Antibody Fv designs against a hydrogenase delta subunit

Target, the methyl-viologen-reducing hydrogenase delta subunit from Thermosulfurimonas (possibly one domain of it): MADIKIGILCCHYTNTSDEEDFKGLPADVIMKRFPCSGHIEVADILKTFEEGAEAVLVAGCEKDSCHNISGSVRAEKRVLGARKILEEIGLSGERVRMAFVPRLDSGTFMTEVKSLFEIALNLKSKSKGDGQK

Starting Fv: VH: QVQLQQSGTELVMPGASVKMSCKASGYDFTIHYMHWVKQRPGQGLEWIGSIIPLLDFASHNEKFKGKATLTVDESSSTAYMQLSSLTSEDSAVYFCSRLASRSYSLDYWGQGTSVTVSS VL: DIVLTQSPAILSVSPGERVSFSCRASQNIYNELHWYQQRTNESPRLIIKYASTLESGIPSRFSGSGSGTDFTLSINSVESEDIADYYCQQSFRFLVTFGGGTKLELK

The site joins the target's D21–P26 stretch to a helical face running from S106 to S125. Binder residues carry H: or L: for the heavy or light chain and are numbered sequentially along each, while target residues have no prefix. All structures and outcomes here are computed, and none has been measured. Each design mutates the current lead, initially the starting Fv.

H:F57M, in CDR-H2, is predicted to bind far less strongly than the current lead. The phenylalanine rests on P26, whereas the variant has no reliable pose. A flat ring probably suits proline better than a flexible chain does.

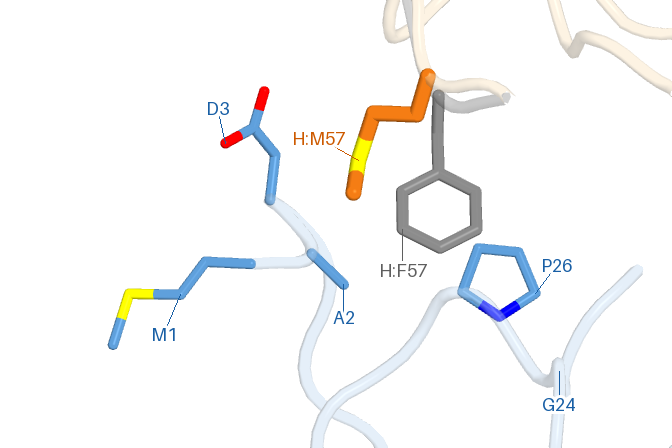
H:F57M overlaid on the earlier pose near G24 and P26, with the old side chain gray, the new one orange and the target blue. In every panel, a dashed line is a polar contact in that particular model; some don't hold up in repeat predictions, and the text doesn't count them.

Once H:Y33R and L:F94L are made, the modelled interaction is severely undermined. H:Y33 in CDR-H1 contacts P26, and L:F94 in CDR-L3 lies against G24, L25 and K114. Both rings go at once and the placement becomes uncertain, so neither mutation can be singled out.

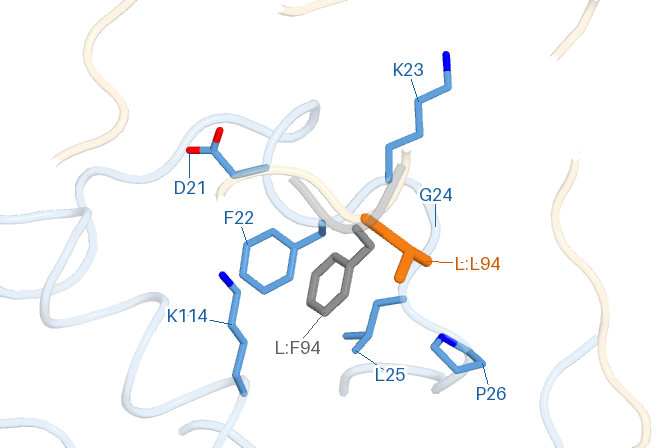
L:F94L overlaid on the earlier pose near G24, L25 and K114.

Together, H:I31R and H:S101T strongly disfavor predicted binding. H:I31 in CDR-H1 touches L121, while H:S101 in CDR-H3 only grazes E118. Putting a charge against leucine may be costly, but the pair yields no dependable structure and the effects are not separated.

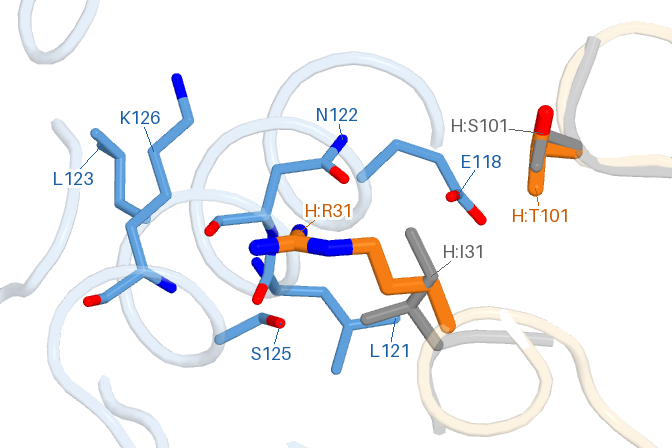
H:I31R and H:S101T overlaid on the earlier pose near E118 and L121.

The H:L55V variant is expected to bind less tightly than the current lead. This CDR-H2 leucine reaches I4, P26, L121 and K124. Valine may be too short to span them, though its own contacts are uncertain.

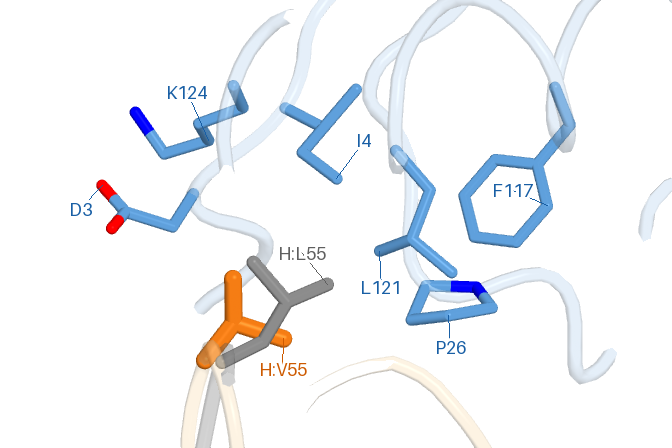
H:L55V with I4, P26, L121 and K124.

With L:E32Y and L:F92T, computed binding is weaker. L:E32 in CDR-L1 hydrogen-bonds to T111 and forms a salt bridge with K114. L:F92 in CDR-L3 covers D21 and M110, and its backbone bonds to K114. The variant cannot be placed reliably, and either change could be responsible.

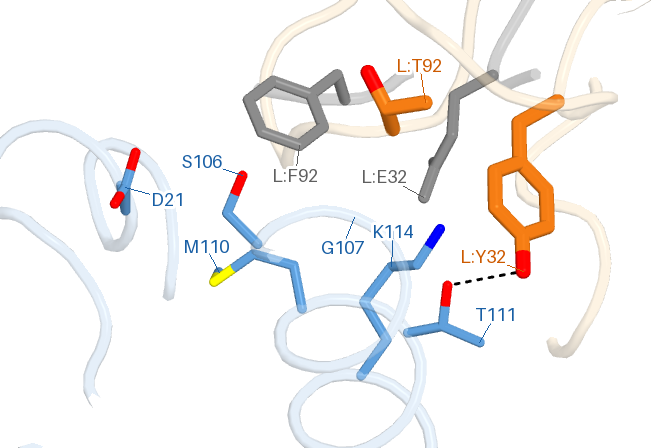
L:E32Y and L:F92T with D21, M110, T111 and K114.

H:Y104G greatly undermines the predicted interaction. This CDR-H3 tyrosine lies against K114 and E118 and hydrogen-bonds to the latter. Glycine removes the side chain and may loosen the loop, and no clear pose emerges.

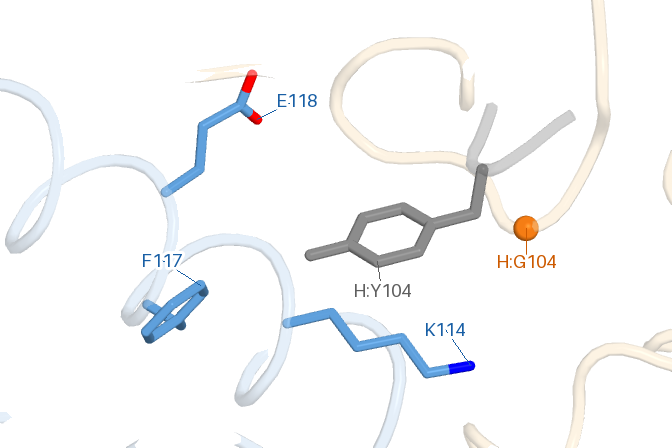
H:Y104G with K114, F117 and E118.

Applied alone, L:E32F favors binding in the model and becomes the current lead. The polar links to T111 and K114 give way to packing on G107 and T111, suggesting that covering this helix surface is worth more than the salt bridge. Elsewhere, H:Y33 reaches F117, H:R102 gains a backbone hydrogen bond to E118, and H:Y104 stops packing on E118. The hydrogen bond from L:Y30 shifts to the backbone of S106.

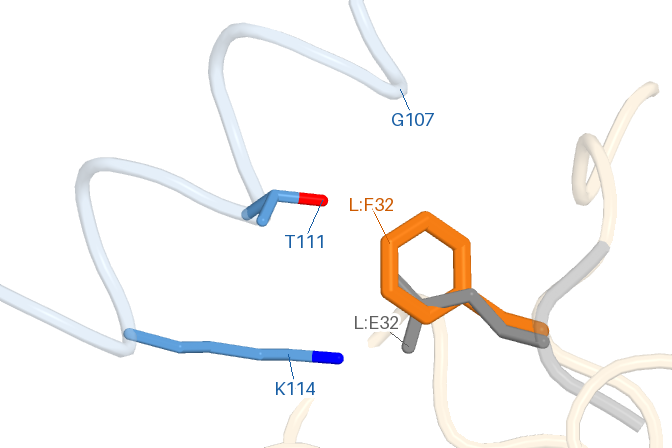
L:E32F with G107, T111 and K114.

The design with H:L54W and H:S101N is predicted to bind far less tightly. H:L54 in CDR-H2 nestles against L121, K124, S125 and K128, while H:S101 still only skims E118. Tryptophan might crowd the helix end, but the pose is unresolved and asparagine could contribute.

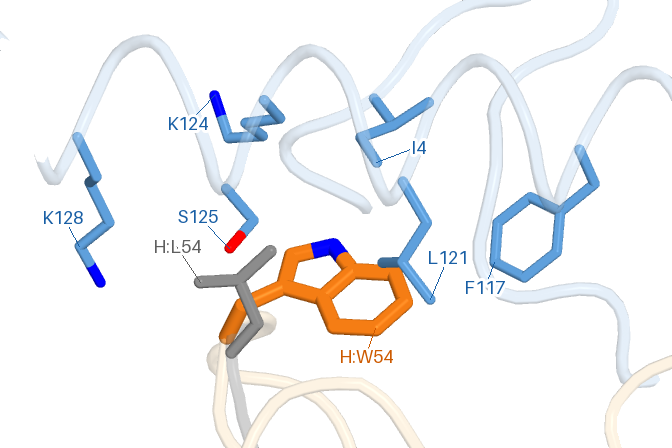
H:L54W overlaid on the earlier pose near L121, K124, S125 and K128.

Modelled binding of H:Y104L is much weaker than that of the current lead. The tyrosine now packs only on K114, yet leucine gives no trustworthy pose. As with glycine, the missing ring may matter, since it can lie along lysine's hydrocarbon stem.

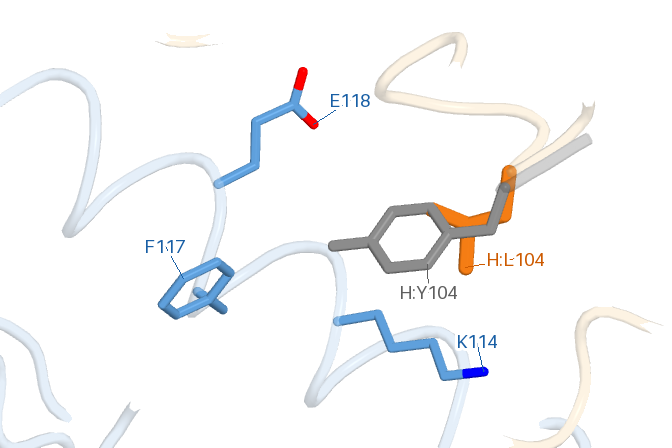
H:Y104L with K114, F117 and E118.

After L:F94W, the predicted interaction is roughly preserved, and the current lead stays. Tryptophan keeps phenylalanine's contacts with F22, G24, L25, M110 and K114, adds K23 and F117, and hydrogen-bonds to the D21 backbone. L:F92 loses D21, however. There appears to be room for a larger ring, with no net benefit.

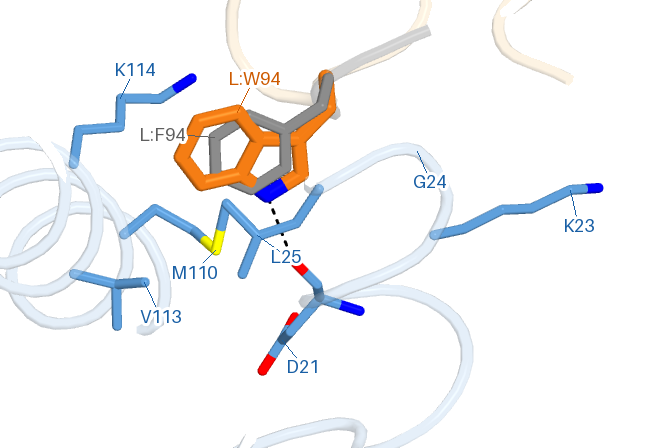
L:F94W with D21, G24, L25, M110 and K114.

H:S101P is about neutral for computed binding and is not kept. Proline, like serine, scarcely meets E118, so the serine hydroxyl seems to contribute little.

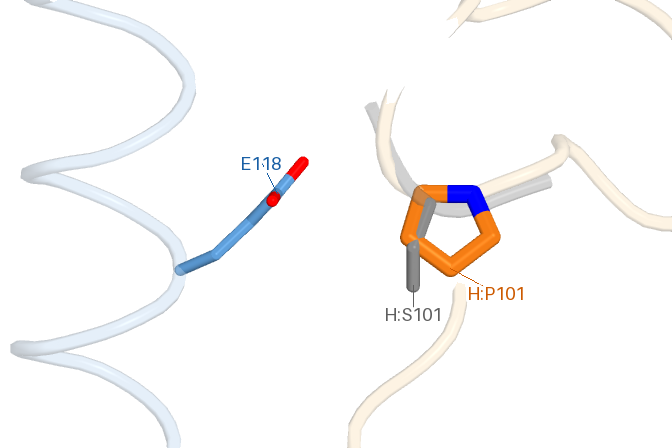
H:S101P beside E118.

The variant with H:S101T and L:S91G is expected to bind more tightly and becomes the current lead. Threonine packs on E118 and hydrogen-bonds to it, while position L:91 in CDR-L3 keeps its backbone bond to K114 as glycine. L:F94 gains D21, and H:R102 loses its backbone bond to E118. Threonine's contacts are a plausible cause, but neither mutation is isolated. Its tolerance here casts suspicion on H:I31R in the earlier pair.

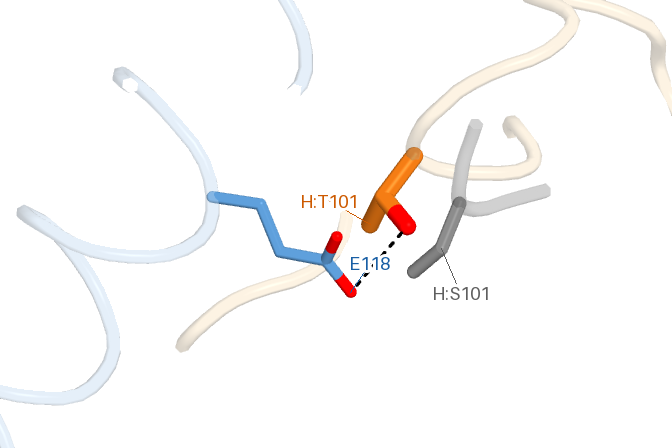
H:S101T beside E118.

L:R93G, in CDR-L3, is predicted to bind more strongly and is carried forward. Arginine contacts E20 and forms a salt bridge with D21, whereas glycine just brushes M110 and K114. H:R102 picks up S115. These contacts do not readily explain the gain, though glycine may let the loop settle more easily.

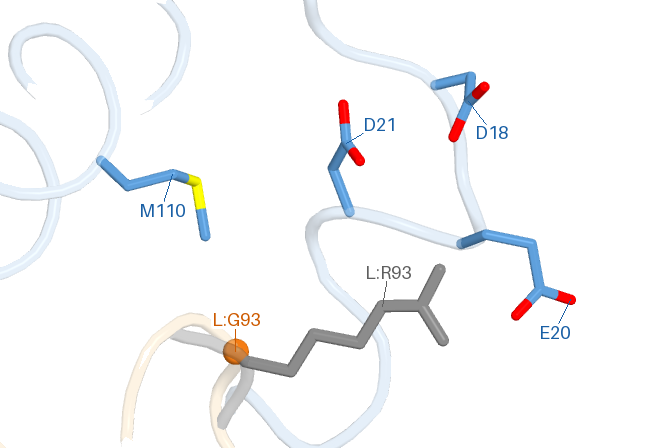
L:R93G with E20, D21 and M110.

Once H:I52T is made, the computed interaction is greatly weakened. This CDR-H2 isoleucine packs on F117 and L121, while threonine makes only glancing contact with P26 and L121. A smaller, polar side chain probably leaves this hydrophobic patch poorly covered.

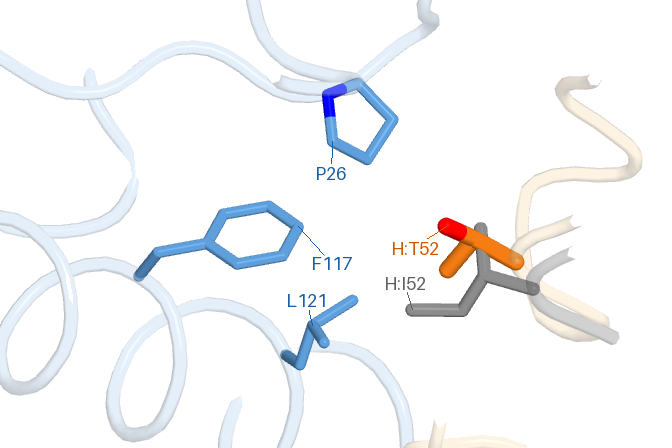
H:I52T with P26, F117 and L121.

L:F94V heavily disfavors predicted binding. Phenylalanine's broad packing on D21, F22, G24, L25, M110 and K114 is replaced by a backbone-to-backbone hydrogen bond with G24. H:Y33 and H:I52 also lose F117, and L:Y30 loses its bond to S106. The ring seems to help seat both chains.

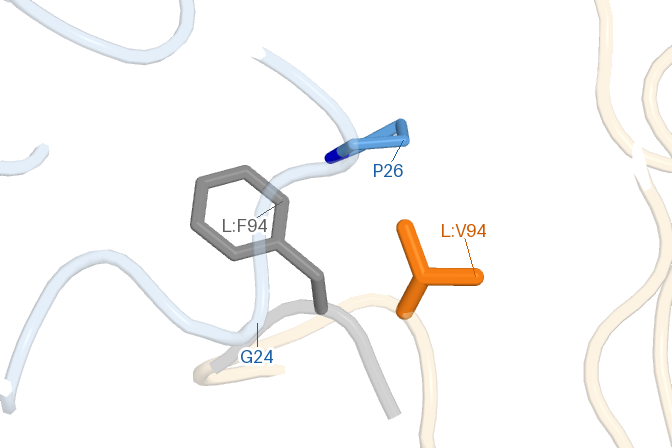
L:F94V near G24 and P26, with the old binder overlaid on the new pose.

The H:L54D variant binds far less tightly in the prediction. Leucine lies on L121, K124 and S125, and with aspartate the pose is undetermined. Despite the nearby lysine, this spot seems to call for nonpolar packing.

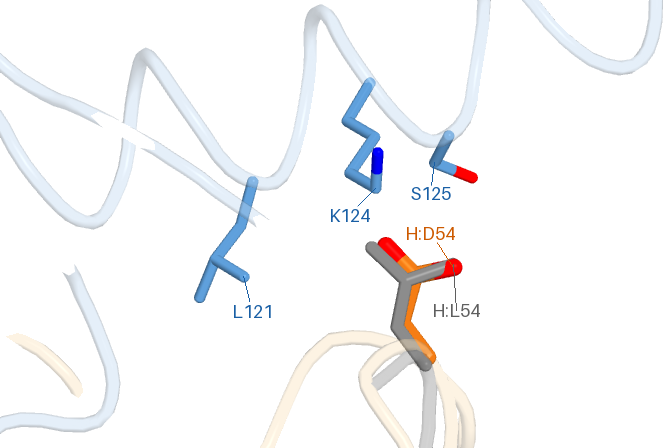
H:L54D overlaid on the earlier pose near L121, K124 and S125.

H:Y104P is expected to bind much less strongly than the current lead. Proline hardly reaches K114, where tyrosine packs. H:R102 loses S115 and a salt bridge with E118, and H:I52 trades F117 for P26. As with glycine and leucine, losing the aromatic ring is a likely cause, here perhaps compounded by a distorted loop.

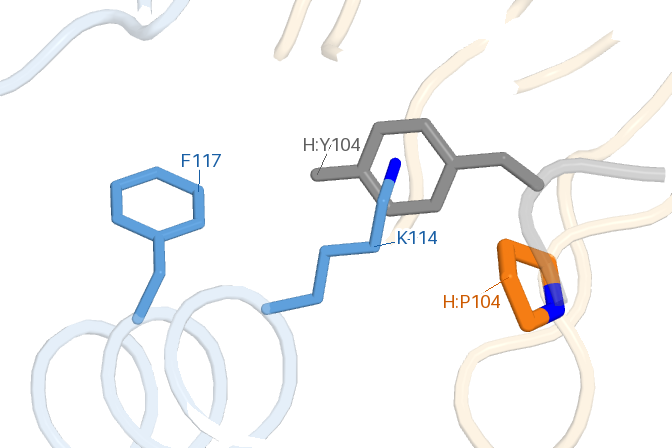
H:Y104P with K114 and F117.

The best design overall carries H:S101T, L:E32F, L:S91G and L:R93G. It is predicted to bind far better than the starting Fv, with a confidently modelled interface.

Final Fv: VH: QVQLQQSGTELVMPGASVKMSCKASGYDFTIHYMHWVKQRPGQGLEWIGSIIPLLDFASHNEKFKGKATLTVDESSSTAYMQLSSLTSEDSAVYFCSRLATRSYSLDYWGQGTSVTVSS VL: DIVLTQSPAILSVSPGERVSFSCRASQNIYNFLHWYQQRTNESPRLIIKYASTLESGIPSRFSGSGSGTDFTLSINSVESEDIADYYCQQGFGFLVTFGGGTKLELK

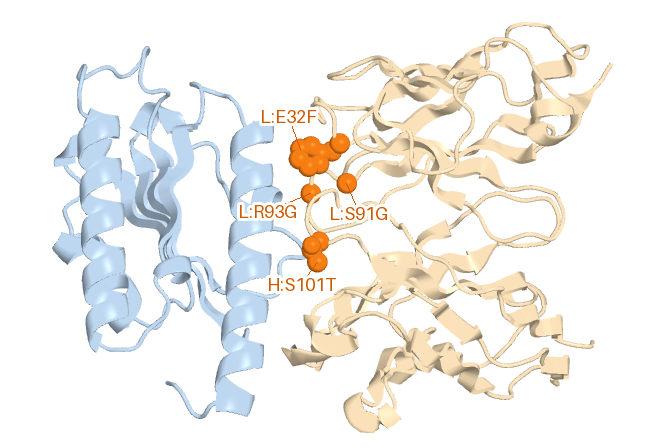
The final complex, with the target pale blue, the binder pale orange and the mutated side chains as orange spheres.

Against this target, the predictions favor aromatic cover: a large ring at L:94 between the D21–L25 stretch and M110 and K114, tyrosine at H:104 against K114, phenylalanine at H:57 on P26, and phenylalanine at L:32 over G107 and T111. Around F117, L121 and K124 they favor the aliphatic side chains of H:I52, H:L54 and H:L55. H:I31, H:Y33 and L:F92 also make contacts worth keeping, although each is changed only in a pair.

The favored polar contacts include H:T101 and H:R102 at E118, and backbone bonds from L:91 and L:92 to K114. Salt bridges from L:32 and L:93 appear dispensable, and glycine is preferred to arginine at L:93. The predictions argue against removing the key rings, shortening the CDR-H2 side chains, or putting polar or charged groups on the patch around L121.